# Minibinder substitutions against RNA polymerase subunit sigma-24

The target was RNA polymerase subunit sigma-24 from Monoglobus pectinilyticus.

Target sequence: MTAERLRQYKSIKAEIEELAEQIQMLESSDIVQGSDREFPYIKHNMKVETAECDRTRELLRKELQLLKTEYRKLNEFINNIADSEIRRIFRYRYIEGWTFQKIAFRMNETDESYPRRKHNKYLKNIKVAENAENHML

Starting binder sequence: SKEKKAEKATKKKVKKEYPGNKKYQKKVMKEWRKAKKKMVKKGRPPTQKDELKMLEIIFQFFLDNPDIPFSFELGRKMLENLVLAGQ

In silico complex, binder last:
Amino acid sequence: MTAERLRQYKSIKAEIEELAEQIQMLESSDIVQGSDREFPYIKHNMKVETAECDRTRELLRKELQLLKTEYRKLNEFINNIADSEIRRIFRYRYIEGWTFQKIAFRMNETDESYPRRKHNKYLKNIKVAENAENHML
Amino acid sequence: SKEKKAEKATKKKVKKEYPGNKKYQKKVMKEWRKAKKKMVKKGRPPTQKDELKMLEIIFQFFLDNPDIPFSFELGRKMLENLVLAGQ
Repeated sequence: MTAERLRQYKSIKAEIEELAEQIQMLESSDIVQGSDREFPYIKHNMKVETAECDRTRELLRKELQLLKTEYRKLNEFINNIADSEIRRIFRYRYIEGWTFQKIAFRMNETDESYPRRKHNKYLKNIKVAENAENHML
Repeated sequence: SKEKKAEKATKKKVKKEYPGNKKYQKKVMKEWRKAKKKMVKKGRPPTQKDELKMLEIIFQFFLDNPDIPFSFELGRKMLENLVLAGQ
């Protein structure tokens, strides 16, 4: 687990909501016949006929499943942090999107370095454990 | 060539996505190269239907390999480079 993956938490949540909405629109054949439609991975509009709506909907459902799987893994990682203080730091940082300065203030610390050090040490320890597990494979 | 350039760009993104995990890098690149061969074999520039087929292949690979992390940006870059390779 990396900070880069965790930083995607809010955008993944938003993308899941938007994609579920797009899939719902495609389930109504009255809305999609012959219309131009923007796909998340294709930067130009595509005209969607009724037969292509079914294939497009299946494709978007696969994307949605992938996003939901990653979202679940991020939530499980944060929720499974055993140390309550570190778990709160990760929730504030990645679920709420707070700066370390704001987290420090919330935790009655005057210096952002305290929650940052706790956060960075935890990810370093997790990276060491993950590398050891990969070597045993 | 566009195919070689596309492969280099994909390899760079995959390496950045899975730093220190060569097993994941190799699996993703193997699947990408297989999809590239399908795209290039058509002998013509990619159509929108070809792009959708490649995107389905990418999504199905990550669904079949849930241990390998998926990201939106990785999926986008993989598709863009498949389209480039087929030009």

All structures and binding outcomes described here were computed, and none was measured.

## Trial 1: L52F/F59W

Two side chains on binder helix 3 were enlarged: Leu52, which touched the target's Ile42 and Met46, and Phe59, which lay among its Tyr41, Leu59, Lys62, Glu63 and Leu66. The variant was predicted to bind worse, so the start remained the working design. No reliable complex emerged, perhaps because one or both larger rings did not fit.

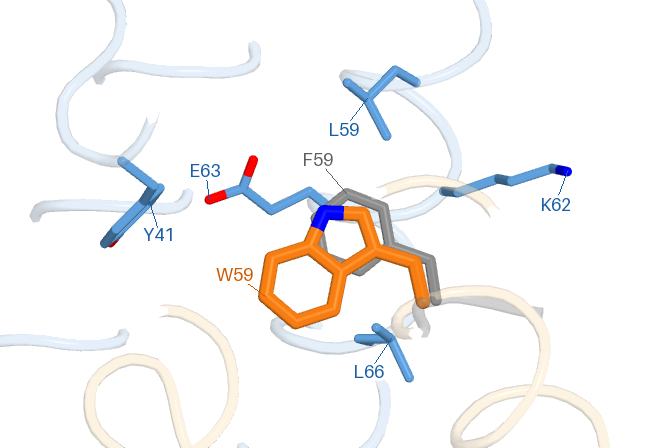
F59W is shown with target Tyr41, Leu59 and Leu66, the old side chain gray, the new one orange and target residues blue. Each close-up shows one of several predicted models, with close polar atoms joined by dashes; only those that persist from model to model count as bonds in the text.

## Trial 2: L55V

Valine replaced binder Leu55, which rested against target Tyr41 and Leu59. The predicted effect was negative, and the binder's placement became uncertain. Shorter and branched near the backbone, valine probably reached less far and suited the helix less well.

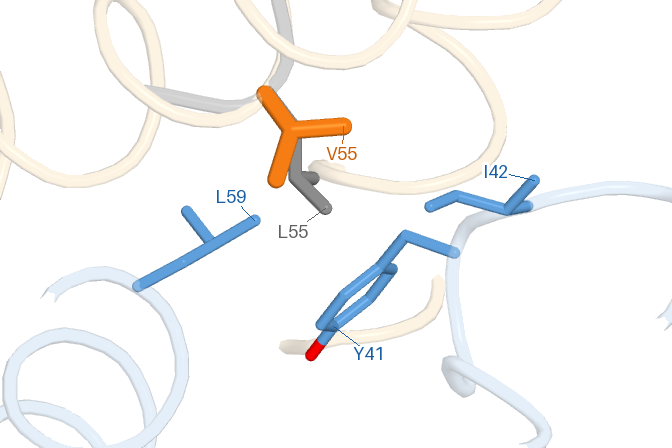
L55V is shown beside target Tyr41, Ile42 and Leu59.

## Trial 3: P66L/L79F

These substitutions changed binder Pro66, a loop residue with a backbone hydrogen bond to target Lys73, and binder Leu79, which met target Tyr41 from helix 4. The pair came out ahead in the prediction and became the working design.

The backbone bond survived, and binder Phe79 reached target Ile42 as well as Tyr41. Elsewhere, the binder's Glu51 gained a hydrogen bond to target His44, while its Leu55 and Phe70 picked up target Ile42 and Leu67, respectively. The ring may have covered the target's hydrophobic loop more fully, though this trial did not separate the substitutions.

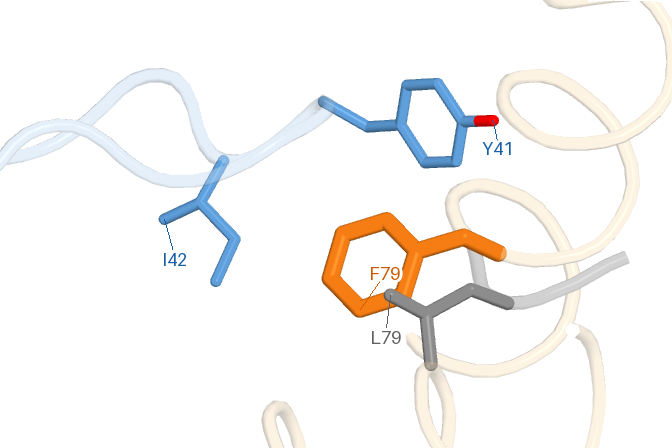
L79F appears with target Tyr41 and Ile42.

## Trial 4: L55Q/F59V

Binder Leu55, against target Tyr41, Ile42 and Leu59, became glutamine, and binder Phe59, spanning target Tyr41 and the neighboring helix, became valine. By the model, this variant was less likely to bind.

Of those partners, the glutamine kept only Tyr41, and the valine lost target Tyr41 and Leu66. The hydrogen bond to target His44 and salt bridge to target Lys62 also disappeared, suggesting that a thinner hydrophobic center loosened its surroundings.

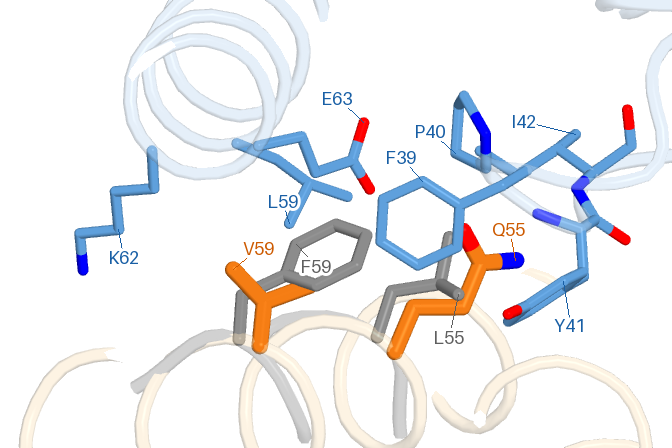
L55Q and F59V are drawn with target Tyr41, Ile42, Leu59 and Lys62.

## Trial 5: F62Y/R76I

Binder Phe62, in contact with target Leu66, gained a hydroxyl, while binder Arg76, lying against target Tyr41, became isoleucine. The pair was predicted to be very harmful and gave no dependable binding arrangement. Either a polar group beside leucine or the loss of arginine's long reach could have been responsible.

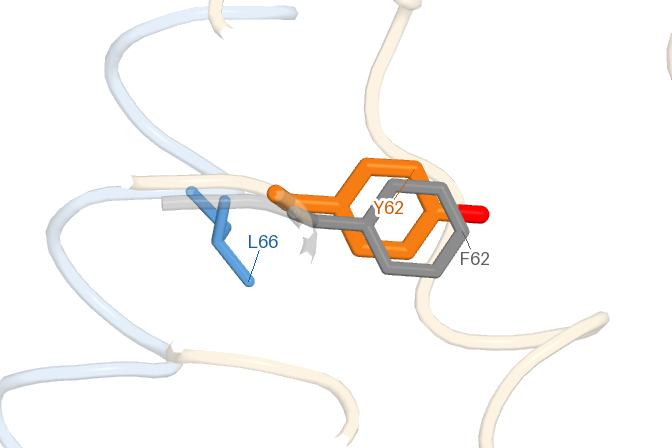
F62Y is overlaid on the earlier pose beside target Leu66.

## Trial 6: F59K

Lysine replaced binder Phe59, whose ring sat between target Tyr41, Leu59 and Leu66. This was predicted to bind far worse, with no trustworthy placement. The likely cost was trading a broad hydrophobic surface for a partly buried charge.

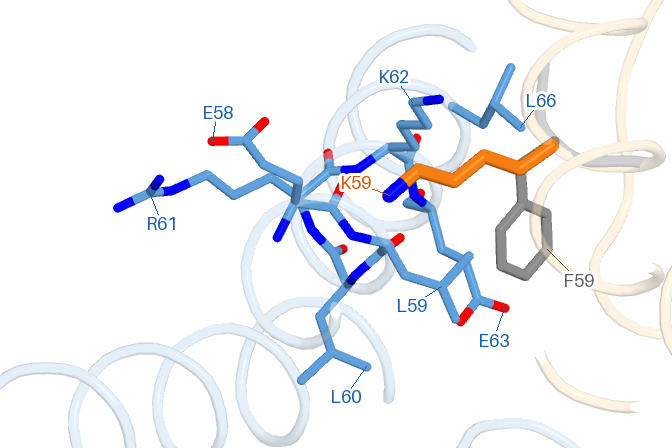
F59K is superimposed on the earlier pose near target Leu59, Lys62, Glu63 and Leu66.

## Trial 7: L55Y/F62M

Tyrosine replaced binder Leu55 against target Tyr41, Ile42 and Leu59, and methionine replaced binder Phe62 against target Leu66. The variant came out far behind in the prediction, and its contacts could not be assigned. Tyrosine may have crowded the target loop, or flexible methionine may have packed less firmly than a ring.

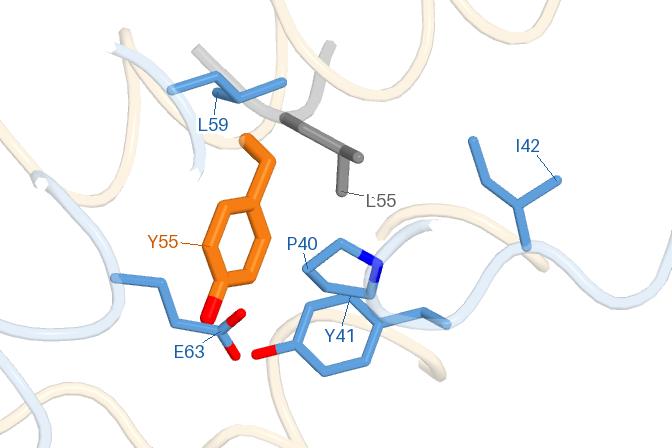
L55Y is laid onto the earlier pose by target Tyr41, Ile42 and Leu59.

## Trial 8: L55Y/R76L

The same tyrosine at binder position 55 was paired with leucine for binder Arg76; both old residues touched target Tyr41. The predicted effect was strongly negative, leaving no well-defined complex. Suspicion fell on the recurring tyrosine, but it was never tested alone.

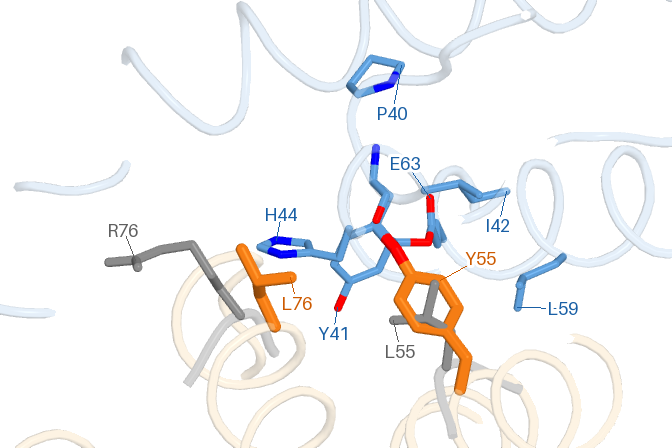
L55Y and R76L appear with target Pro40, Tyr41, Ile42 and His44.

## Trial 9: F59R

Arginine took the place of binder Phe59 between target Tyr41 and the helix carrying Leu59 and Leu66. The model made this variant much less likely to bind and could not place it reliably. As with lysine, nearby target Glu63 apparently could not compensate for a charge in a hydrophobic site.

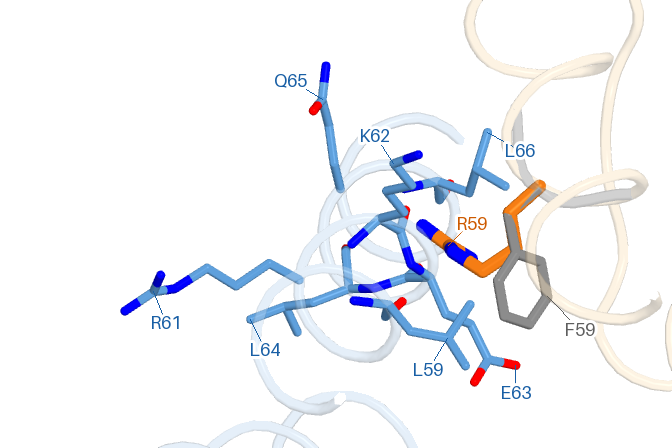
F59R is overlaid on the earlier pose with target Leu59, Lys62, Glu63 and Leu66.

## Trial 10: L63P/E73Q

Binder Leu63, lying along target Lys62, Gln65 and Leu66, became proline, and binder Glu73, which only grazed target Gln8, became glutamine. Together they were predicted to be very harmful, and no clear binding mode remained. Proline lacks a backbone amide hydrogen and plausibly distorted helix 3, although its effect was not isolated.

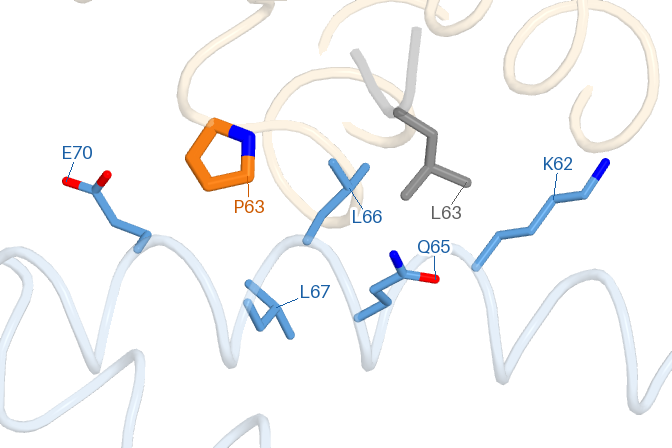
L63P is set on the earlier pose beside target Lys62, Gln65 and Leu66.

## Trial 11: K53D

This substitution reversed the charge of binder Lys53, a helix 3 residue with no consistent target contact. The variant was predicted to bind far better and became the working design, now P66L/L79F/K53D.

Binder Asp53 formed a salt bridge with target Arg55, probably turning a repulsion into an attraction. Packing also rearranged: binder Leu52 gained target Arg55 and Leu59, and that leucine now met binder Glu56 instead of binder Leu55.

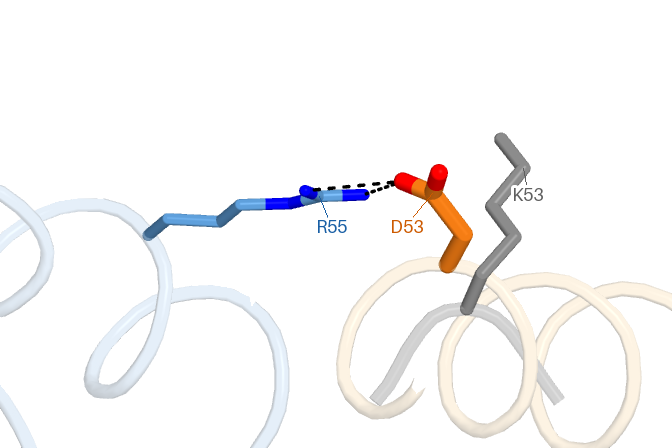
K53D is shown with target Arg55.

## Trial 12: L52H/F59V

Histidine replaced binder Leu52, now against target Arg55 and Leu59, and valine replaced binder Phe59 in its site between target Tyr41 and Leu66. The pair fell far behind in the prediction, without a credible docked structure. Added polarity, lost bulk or both probably undermined packing around target Leu59.

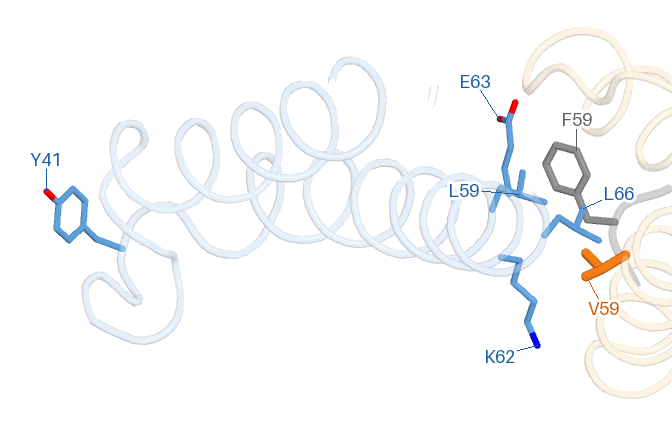
F59V is drawn among target Tyr41, Leu59, Lys62, Glu63 and Leu66.

## Trial 13: Q48E/E56M

Binder Gln48, lightly brushing target Met46 and Glu52, became glutamate. Binder Glu56, which formed salt bridges with target Arg55 and Lys62, became methionine. Binding was predicted to be far worse, and the geometry was unresolved. Methionine could not keep those bridges, and the new glutamate may have repelled target Glu52.

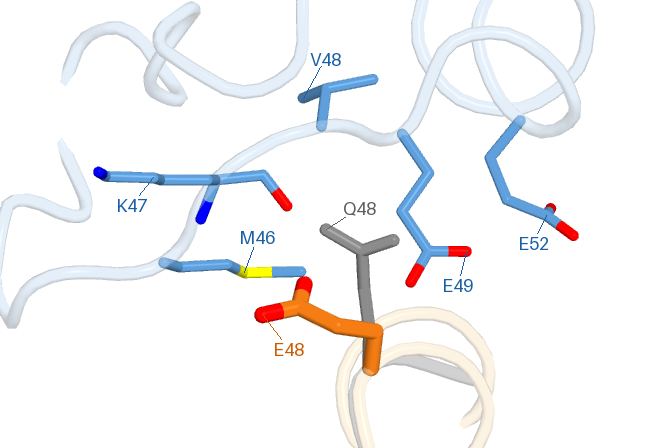
Q48E is superimposed on the earlier pose near target Met46, Lys47 and Glu52.

## Trial 14: G75L

Leucine replaced binder Gly75, which made only glancing contact with target Tyr41 from helix 4. The predicted effect was strongly negative. The leucine met target Phe39 in a shifted pose, where binder Phe72 gained target Leu67 but binder Phe70 lost target Glu63 and Leu67. Glycine's small size had probably allowed a close approach.

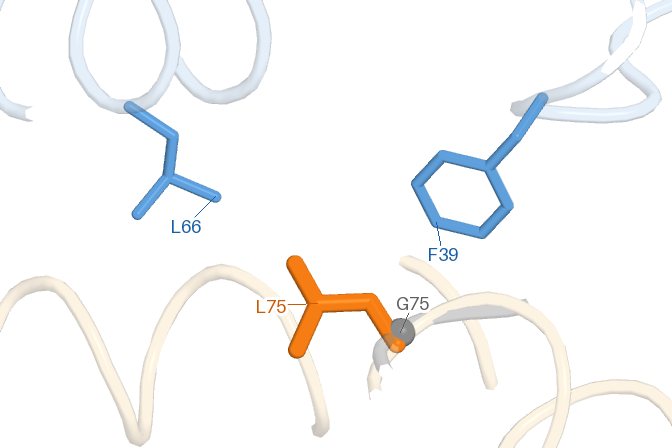
G75L appears with target Phe39 and Leu66, the old binder laid onto the new pose.

## Trial 15: L52M/L55E

Binder Leu52, touching target Arg55 and Leu59, became methionine, and binder Leu55, touching target Ile42, became glutamate. By the model, the variant was far less likely to bind, and no convincing interface formed. A carboxylate against isoleucine seemed the likelier problem, though methionine may have contributed.

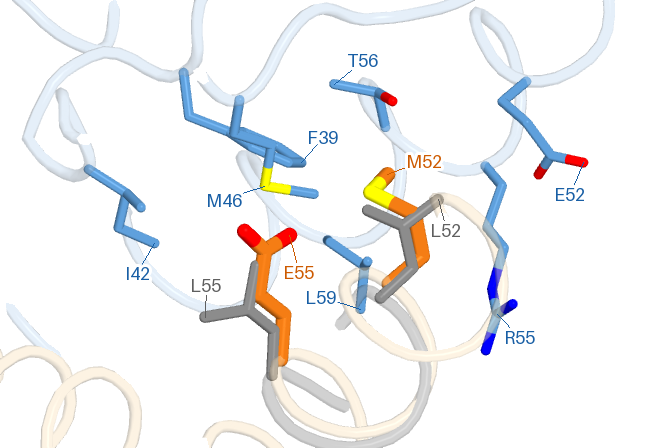
L52M and L55E are overlaid on the earlier pose with target Ile42, Arg55 and Leu59.

## Trial 16: F79L

Binder Phe79, which had no persistent target contact in this working design, was returned to leucine. The reversal was predicted to bind worse, so phenylalanine stayed. Leucine made no lasting contact either, and binder Phe70 lost target Glu63. This supported a contribution from the ring in trial 3, although the contacts did not explain the preference here.

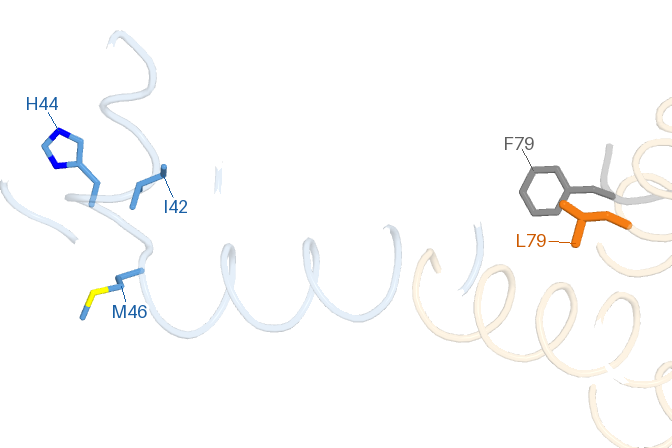
F79L is shown near target Ile42, His44 and Met46.

## Trial 17: L66P/F72R

Binder Leu66, with its backbone hydrogen bond to target Lys73, reverted to proline, and binder Phe72, against target Glu15, Tyr41 and Glu63, became arginine. The pair was predicted to be helpful and was kept.

The backbone bond persisted. Binder Arg72 lay against target Glu15, Glu63 and Leu67, giving up Tyr41 but forming a salt bridge with Glu63. A positive charge plausibly suited this acidic patch, though the proline's share was not separated.

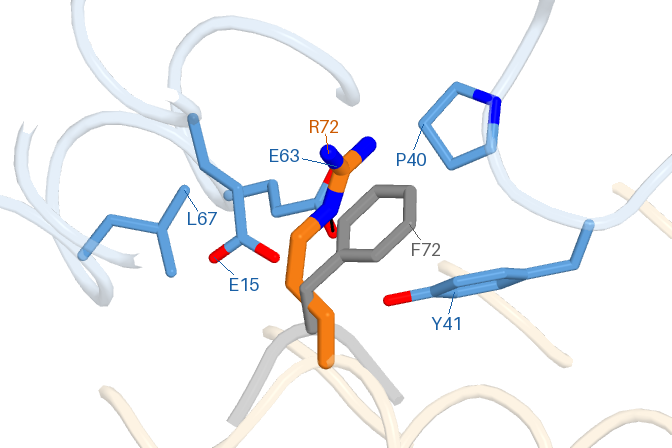
F72R is drawn with target Glu15, Tyr41, Glu63 and Leu67.

## The resulting design: K53D/F72R/L79F

The best design of the series carried three net substitutions and was predicted to bind far better than the start.

Final binder sequence: SKEKKAEKATKKKVKKEYPGNKKYQKKVMKEWRKAKKKMVKKGRPPTQKDELDMLEIIFQFFLDNPDIPFSRELGRKMFENLVLAGQ

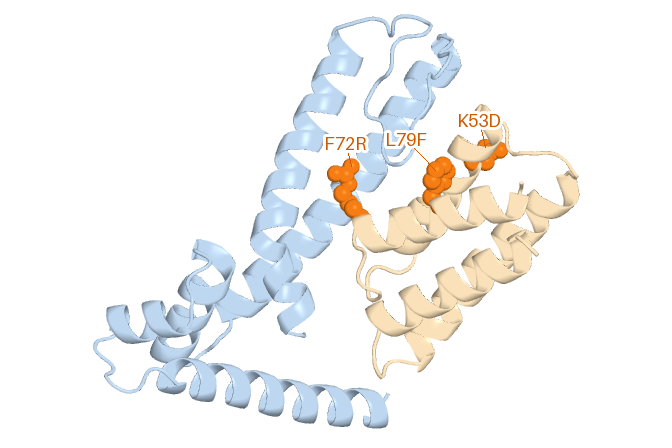
The whole complex shows the target in pale blue and the binder in pale orange, with side chains that differ from the start as orange spheres.

The predictions favored a hydrophobic center on binder helix 3, with Leu52, Leu55, Phe59, Phe62 and Leu63 covering the target's Tyr41, Ile42, Leu59 and Leu66. The evidence was clearest for binder Leu55 and Phe59, the only ones of these changed alone. Around that center, complementary charge was favored: acidic binder residues at 53 and 56 facing target Arg55 and Lys62 and, less certainly, arginine at binder position 72 facing target Glu63. On binder helix 4, phenylalanine was preferred to leucine at 79, and Arg76 appeared worth keeping against target Tyr41.

The changes to avoid in the binder, by these predictions, were a positive charge at 59, a shorter side chain at 55 and bulk in place of Gly75. Paired substitutions also argued against polar or oversized residues in the center, removing the acid at 56 and putting proline within helix 3.